# Reading an antibody interface with a nucleotidyltransferase domain

The starting design is an antibody Fv modelled against a nucleotidyltransferase domain-containing protein from the Bacteroidota/Chlorobiota group. All structures and binding effects here come from computation, and none has been measured.

Target: MVKRHNRAILIAKKYIDHLRKNNIKVEKAYLYGSYANGRAHKDSDIDIVVVSSEFKGSRYDESVRLAKLRRPINLHISPLAYNPKDFTKQNLIPYEAMTNGIRIA

Starting design: VH: QVQLQQSGPDVVRPGVSVKISCKGSGYDFTLYKMHWVKQSHAKSLEWIGVIEPFDDETKYNQKFKGKAAITVDKSSSTAYLELARLTSEDSAIYYCASQYGGIPMAYWGQGTSVTVSS VL: DIVLTQSPATLSVTPGDSVSLSCRASQTVNKYLHWYQQKSHESPRLLIKYASTLLSGIPSRFSGSGSGTDFTLSINSVETEDFGMYFCQQNYNFPLTFGAGTKLELK

The predicted pose of the binder on its target:
Amino acid sequence: MVKRHNRAILIAKKYIDHLRKNNIKVEKAYLYGSYANGRAHKDSDIDIVVVSSEFKGSRYDESVRLAKLRRPINLHISPLAYNPKDFTKQNLIPYEAMTNGIRIA
Amino acid sequence: QVQLQQSGPDVVRPGVSVKISCKGSGYDFTLYKMHWVKQSHAKSLEWIGVIEPFDDETKYNQKFKGKAAITVDKSSSTAYLELARLTSEDSAIYYCASQYGGIPMAYWGQGTSVTVSS
Amino acid sequence: DIVLTQSPATLSVTPGDSVSLSCRASQTVNKYLHWYQQKSHESPRLLIKYASTLLSGIPSRFSGSGSGTDFTLSINSVETEDFGMYFCQQNYNFPLTFGAGTKLELK
């Protein structure tokens, strides 16, 4: 359990570094979902919220762009893109990330 | 393993301020949120607020805005609760408690008694 | 603020009795309801997270159930070490709130 959480944090941080090397301005990032709640198993997604003012397209399109960059890091990474304007407590995923997530960037 | 060690009890006069410390050990201080909780004479528990040590972001219970200030010193893995302009209503035991992600407040300090006497 | 109402306020029992403690929320907290035990002169101890998930090291005689607004902590065959205060706590909405507690005491 502790080893699995530590590994997910290391993978998530490596992914954030990879995003930055690919010219994505990561302003905030959170690990959320099962790895943040202590309920992860080996096949669980590594759920990551990435916040950037540079995400001006649809959340779907920006999240697909982020997902394409996961391949050299880990295929279980499930990224979700947010512009700061939408990263508020009124939205379900931002609220979960801010309240119960682990800040990784 | 995870331990939260709080500063000792205080007996103070009305109108002064007190600053309580909570030193965390056995974990990565920046990965855990730090909460403060008041327990009064009725044994009721009141949440004061929380701080994210990564960037010092805080959230307060509205009841304690203007009364409580929560800070951290990451270099010493220590959180602080400062209580201003104390009255007899502030006499209580104050706890720090750490939260890891979505796991609720699982690790608690031993408590710090504050007594406000005339 | 979400108000958590615990009942009864005091529960007097003999070791070996089975008991249930109630926590009712003023609005839905989904499953974001947690139970703490506090013995005399001690810090609160987290027993159950998310209504029904026992923490590691908590005896199996403790169980939790419920969702939404109605929650129950059950103790099957109370032992002398179980006497103390029991609090429910929600983290569905800010501010986080606690119930006033149920005191479990020897009859």

H: and L: mark the binder's heavy and light chains, and unprefixed residues belong to the target. Numbering runs sequentially along each chain.

The heavy chain makes most of the initial contacts. H:K33 hydrogen-bonds to the backbone of M98, T99 and G101, H:Q99 to that of T99, and H:G102 pairs backbone to backbone with A36 and N100. H:L31 rests on I9 and I102, with H:Y100 also against I102. H:F54 lies along the strand from R103 to A105, and H:E52 also meets R103. Salt bridges join H:D55 to R103 and H:E57 to K28, while H:K59 sits near the like-charged K89. The backbone of L:Y92 hydrogen-bonds to Y95.

Each trial alters the current lead, initially this design, and only improvements are carried forward.

## Trial 1

What is the net effect on binding of H:G101S/L:N91H?

Prediction: A net loss. H:G101 in CDR-H3 grazes A36 and the stretch from T99 to I102, while L:N91 in CDR-L3 brushes N100. The variant cannot be placed reliably, so its contacts are unknown and neither substitution can be singled out.

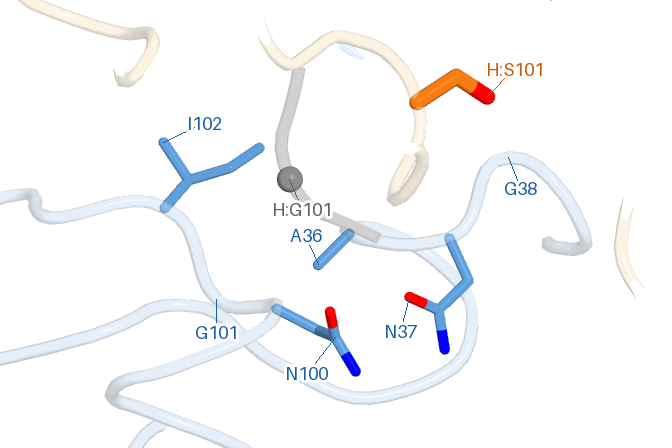
H:G101S overlaid on the earlier pose near A36, N100 and I102, with the old side chain gray, the new one orange and target residues blue. Here and below, any dashes link polar atoms that lie close in one sampled model; only those that persist from model to model count as bonds in the text.

## Trial 2

Would H:K33L/H:G102Q loosen the binder's grip?

Prediction: Yes, greatly. No dependable pose emerges. Leucine cannot reproduce the hydrogen bonds from H:K33 in CDR-H1 to the target backbone, and glutamine may crowd the close approach of H:G102 to A36 and N100. Either could be responsible.

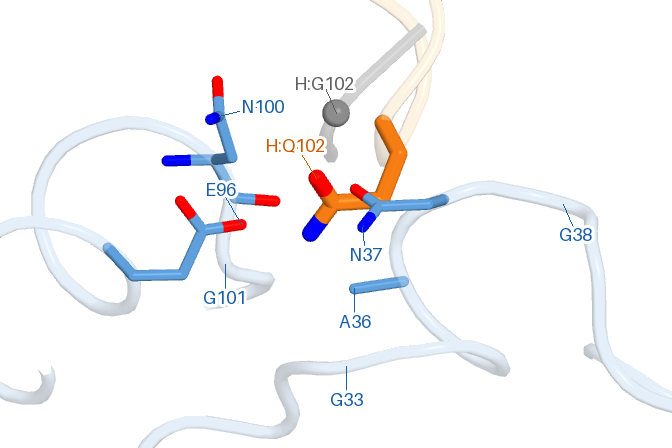
H:G102Q overlaid on the earlier pose near A36, N37 and N100.

## Trial 3

Would H:Q99R make the binder better?

Prediction: Probably not; it looks far worse. H:Q99 in CDR-H3 hydrogen-bonds to the T99 backbone, and with arginine the pose becomes uncertain. Arginine also donates hydrogen bonds, but its length and charge probably fit poorly here.

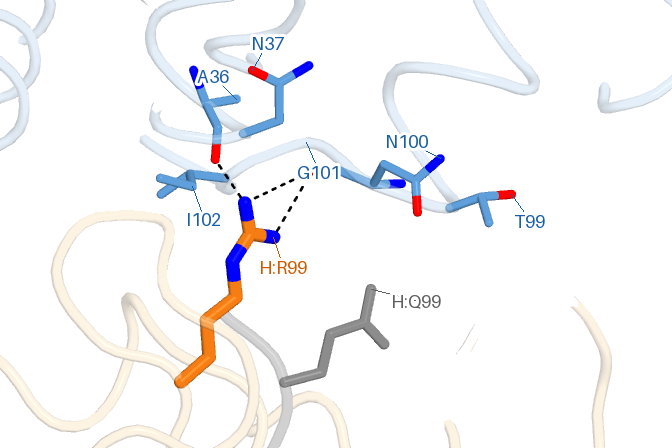
H:Q99R near T99, N100 and G101.

## Trial 4

How does binding change overall with H:G101Q/L:F94Y?

Prediction: A net gain. Where glycine made only glancing contacts, H:Q101 reaches the N-terminal helix, lying against V2 and H5 and hydrogen-bonding to N6. L:F94 in CDR-L3 only skimmed K89, Y95 and T99; L:Y94 settles on T99, and its backbone bonds to Y95.

L:Y92 loses its own bond to Y95, while L:Y32 gains contact with E96. Both substituted sites engage more closely, so either may contribute. This variant becomes the current lead.

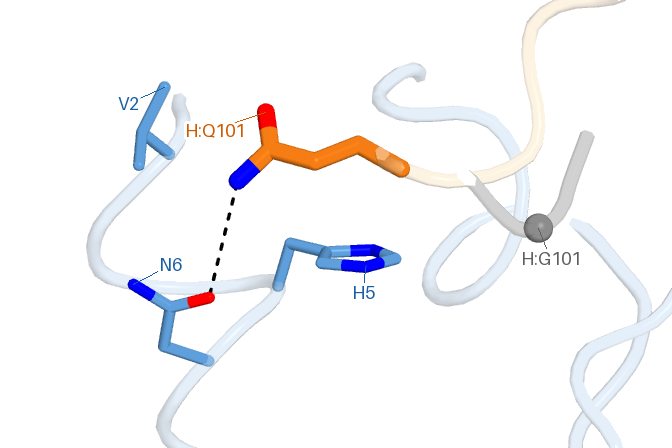
H:G101Q near V2, H5 and N6, with the old binder overlaid on the new pose.

## Trial 5

If L:N91S/L:N93I were made, would the binder lose grip?

Prediction: No, its grip would tighten. L:N91 now hydrogen-bonds to N100, and the smaller serine does so through both side chain and backbone. L:N93 hardly meets Y95, whereas isoleucine offers that ring a nonpolar surface.

Framework residue L:K49 gains a bond to the N37 backbone, and H:K33 loses its bond to T99. Both substitutions join the current lead, their separate shares unknown.

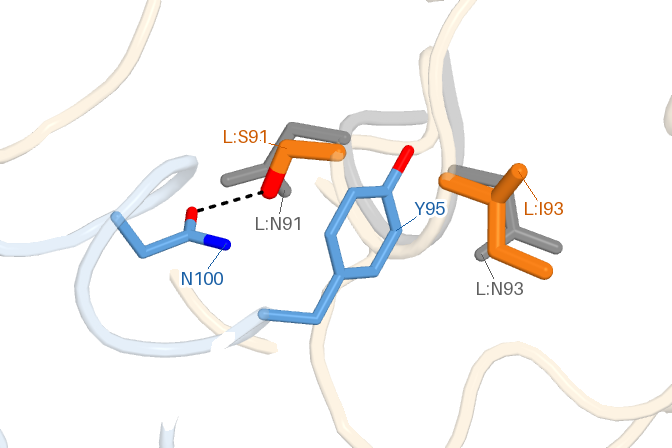
L:N91S/L:N93I beside Y95 and N100.

## Trial 6

Is L:Y92L an improvement?

Prediction: Probably not; it looks about the same. This CDR-L3 tyrosine only brushes L92, Y95 and T99, and leucine is similarly distant from Y95, T99 and N100. The side chain seems to contribute little, and tyrosine stays.

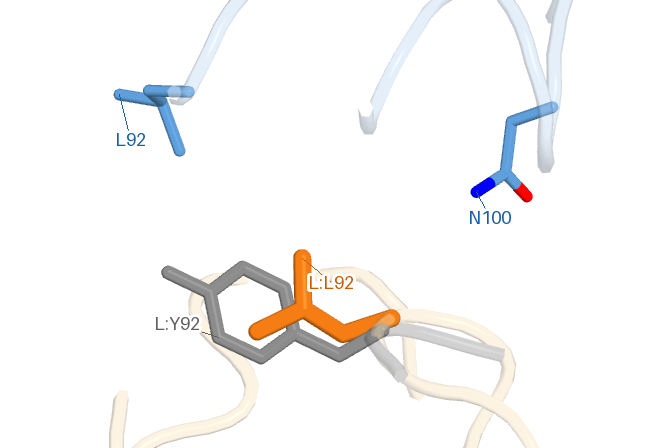
L:Y92L near L92 and N100.

## Trial 7

What is the net effect of L:Y94D on binding?

Prediction: A large net loss. Aspartate keeps the backbone bond to Y95 and forms a salt bridge with K89, but gives up the ring's contact with T99. L:Y92 regains its bond to Y95, L:Y50 leaves R39, and H:K59 approaches the like-charged K89. The new salt bridge apparently cannot repay the lost packing and the possible repulsion.

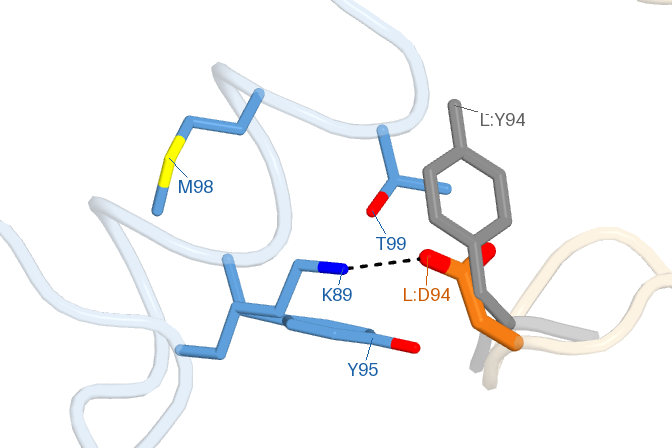
L:Y94D among K89, Y95, M98 and T99.

## Trial 8

Would H:Y32E/L:Y32H weaken the hold on the target?

Prediction: Yes, severely. H:Y32 in CDR-H1 hydrogen-bonds to H5 and lies against H5 and I102. L:Y32 in CDR-L1 bonds to E96 and covers E96 and N100. The variant has no reliable pose. Both replacements are smaller and more polar, so lost packing on either side is plausible.

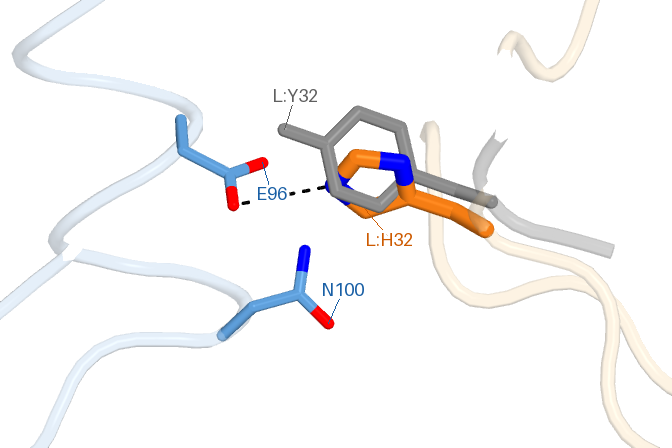
L:Y32H beside E96 and N100.

## Trial 9

Would H:D55Y/H:Q101L make the binder better?

Prediction: Probably not; it looks much worse. In CDR-H2, H:Y55 trades the R103 salt bridge for contact with R103 and A105 and a bond to the A105 backbone, while H:F54 loses both those residues. H:L101 keeps glutamine's contact with H5 but loses V2.

H:E57 picks up R103 and H:K33 regains T99, evidently without compensating. Displacement of H:F54 and the shorter reach of H:L101 are both candidate causes.

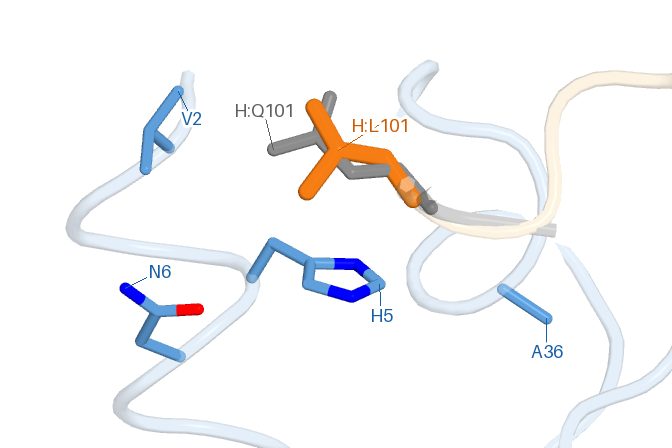
H:Q101L near V2, H5 and N6.

## Trial 10

What does H:L31I/L:I93V do to binding overall?

Prediction: A net loss. H:I31 in CDR-H1 still meets I9 and I102, L:V93 still meets Y95, and H:D28 even gains a salt bridge with K13. The contacts do not explain the decline, though altered branching or valine's smaller size might loosen the fit.

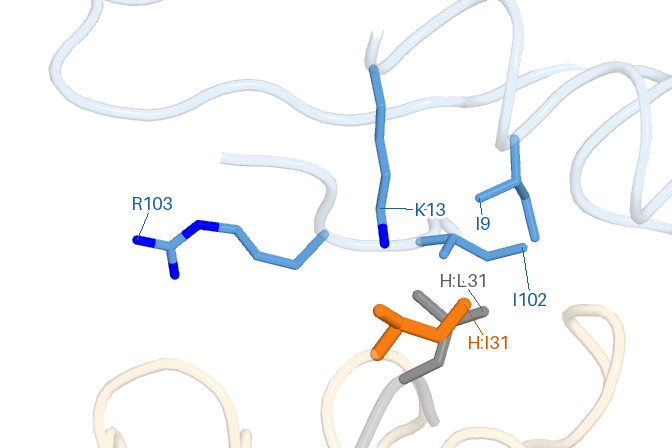
H:L31I near I9, K13 and I102.

## Trial 11

If H:P104D/L:Y50L were made, would the grip loosen?

Prediction: Yes, it would. H:P104 in CDR-H3 brushes N100, whereas aspartate finds no lasting partner. In CDR-L2, leucine retains tyrosine's contacts with N37 and R39.

Elsewhere, H:L31 leaves I102 and L:S91 loses its backbone bond to N100, although H:I103 meets N37 and the H:K33–T99 and L:Y92–Y95 bonds return. Removing proline may reshape the loop, but this pair does not isolate that effect.

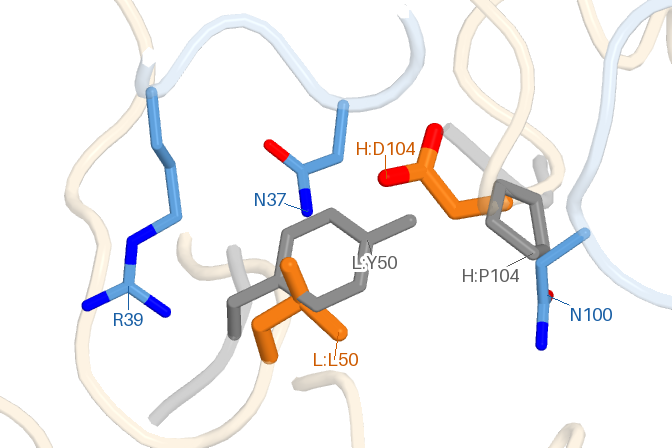
L:Y50L/H:P104D near N37, R39 and N100.

## Trial 12

Would L:Y32F improve the binder?

Prediction: Probably, yes. Phenylalanine keeps the contacts with E96 and N100 while dropping the hydrogen bond to E96. No new contact explains the gain; perhaps that bond did not repay the cost of taking the hydroxyl out of water. L:F32 enters the current lead.

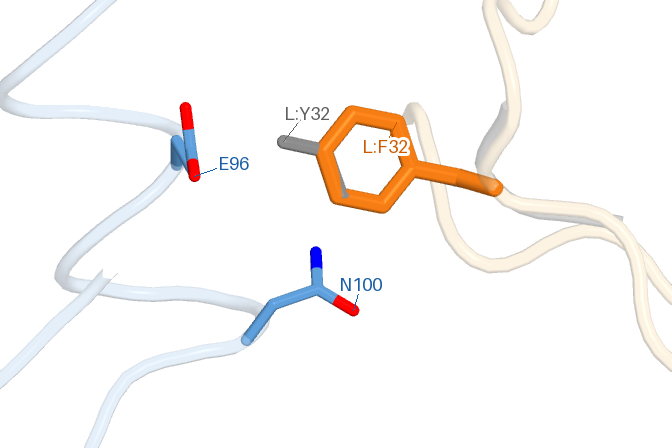
L:Y32F against E96 and N100.

## Trial 13

What is the net effect on binding of H:L31V/L:Y94N?

Prediction: A large net loss. The model cannot settle on a pose. Valine may be too short to span I9 and I102 as leucine does, and asparagine lacks the ring that rests on T99. The latter echoes L:Y94D, though either substitution could matter.

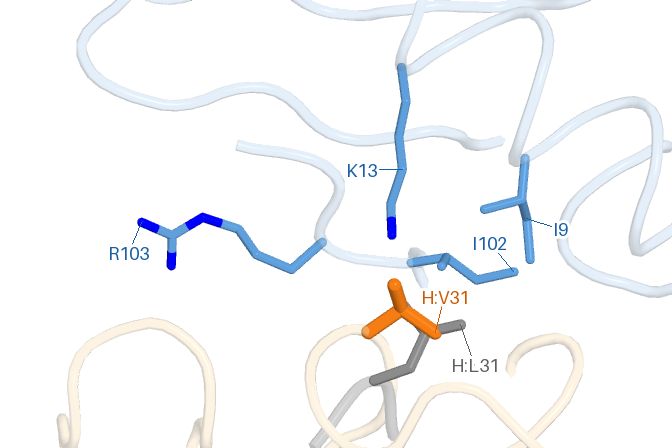
H:L31V near I9, K13 and I102.

## Trial 14

Would the H:D55T/H:Q99R variant lose grip?

Prediction: Yes, markedly, and its pose is uncertain. Threonine cannot form the salt bridge with R103, and arginine again replaces the glutamine bonded to the T99 backbone. H:Q99R alone was very damaging in trial 3, so this says little about H:D55T.

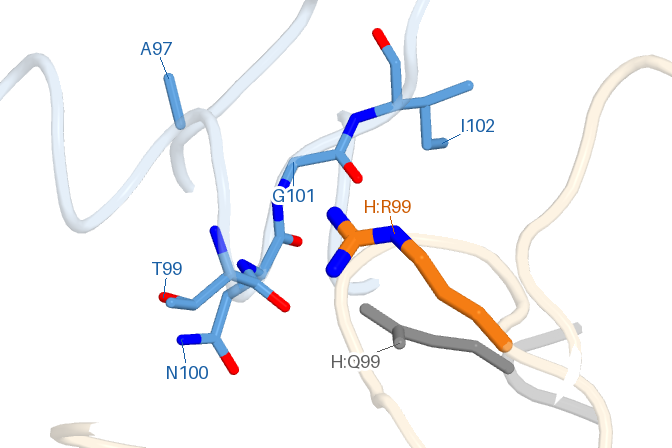
H:Q99R overlaid on the earlier pose near T99, N100 and G101.

## Trial 15

Would H:F54D/L:F32Q make a better binder?

Prediction: Probably not; it looks far worse. Two rings are removed, one lying on R103 and A105 and the other on E96 and N100. Aspartate could in principle pair with R103, but no trustworthy pose appears. Lost aromatic surface at either site is a likely cause.

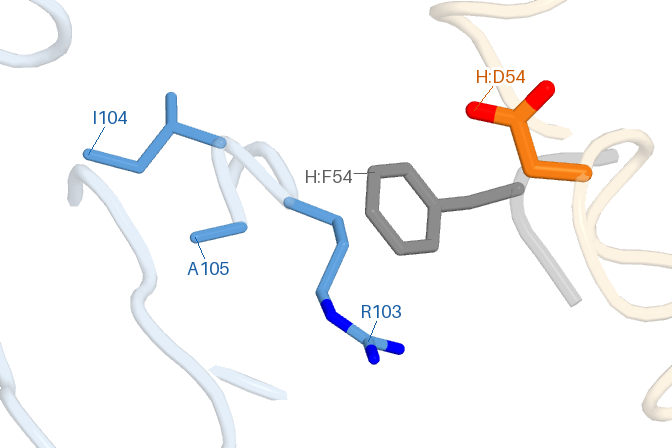
H:F54D overlaid on the earlier pose beside R103, I104 and A105.

## Trial 16

How does L:Y50L alone affect binding?

Prediction: A net loss. In the current lead, L:Y50 contacts N37 and R39 and also hydrogen-bonds to N100. Leucine keeps the first two contacts but cannot make the bond, and a new H:I103 contact with N37 does not make up the difference. Since trial 11 also declined without that bond present beforehand, the ring itself may matter too.

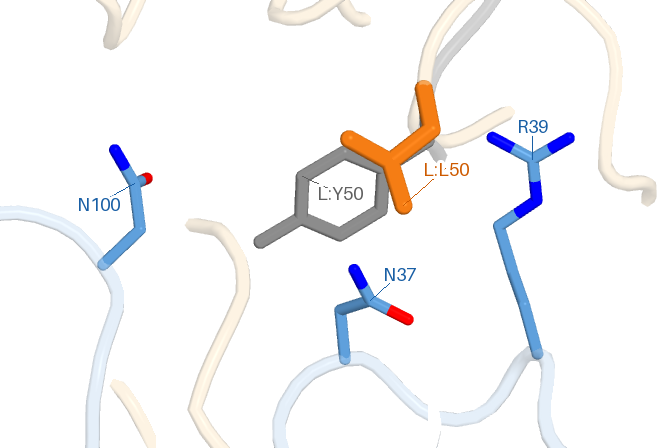
L:Y50L near N37, R39 and N100.

## Trial 17

If L:F32D were made, would the hold weaken?

Prediction: Yes, drastically. The ring covering E96 and N100 is gone, and the binder can no longer be placed with confidence. Aspartate probably both underfills the site and repels E96. The histidine and glutamine variants, though paired with other changes, also fit a preference for a large, mostly nonpolar ring.

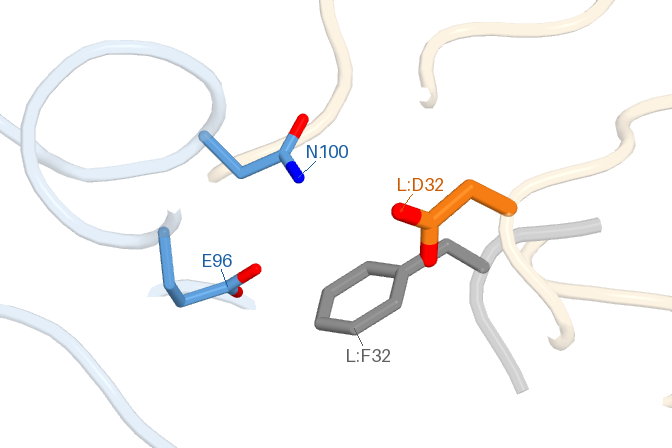
L:F32D near E96 and N100.

## Trial 18

Would L:K31S/L:L96F make the binder better?

Prediction: Probably, yes. Neither lysine nor serine at L:31 in CDR-L1 holds a steady target contact. L:L96 in CDR-L3 has none either, and phenylalanine only grazes T99. These contacts hardly explain the gain, which may come from indirect support of the loops. Both substitutions are kept.

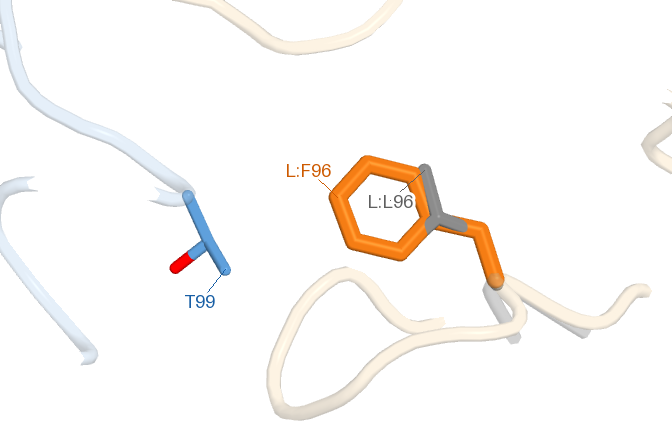
L:L96F near T99.

## The resulting design

The best design carries H:G101Q and L:K31S/L:Y32F/L:N91S/L:N93I/L:F94Y/L:L96F. It is predicted to bind far better than the start, with a confidently modelled interface.

Final design: VH: QVQLQQSGPDVVRPGVSVKISCKGSGYDFTLYKMHWVKQSHAKSLEWIGVIEPFDDETKYNQKFKGKAAITVDKSSSTAYLELARLTSEDSAIYYCASQYQGIPMAYWGQGTSVTVSS VL: DIVLTQSPATLSVTPGDSVSLSCRASQTVNSFLHWYQQKSHESPRLLIKYASTLLSGIPSRFSGSGSGTDFTLSINSVETEDFGMYFCQQSYIYPFTFGAGTKLELK

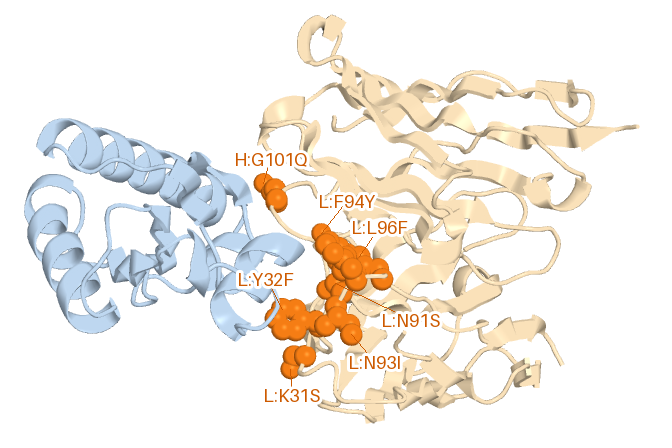
The whole final complex, with the target pale blue, the binder pale orange and side chains that differ from the start as orange spheres.

## What this target wants

Along the helix from Y95 to N100, the predictions favor a mix of packing and neutral hydrogen bonds: phenylalanine at L:32 over E96 and N100, tyrosine at L:94 on T99, and isoleucine at L:93 against Y95. N100 bonds to the small L:S91 and to L:Y50, which also covers N37 and R39. Target backbone provides further anchors, at T99 for H:Q99, M98 for H:K33 and N37 for L:K49.

On the N-terminal helix and nearby strand, the favored design places a long glutamine at H:101 against V2 and H5, tyrosine at H:32 between H5 and I102, and leucine at H:31 across I9 and I102. R103 takes both a ring, H:F54, and an acid, H:D55. Much of this support comes from paired substitutions, so individual preferences are less certain.

The predictions most clearly disfavor arginine at H:99, aspartate at L:32 or L:94, and leucine at L:50, whereas L:92 tolerates leucine. They favor keeping well-seated rings over trading them for charges, even when a new salt bridge appears.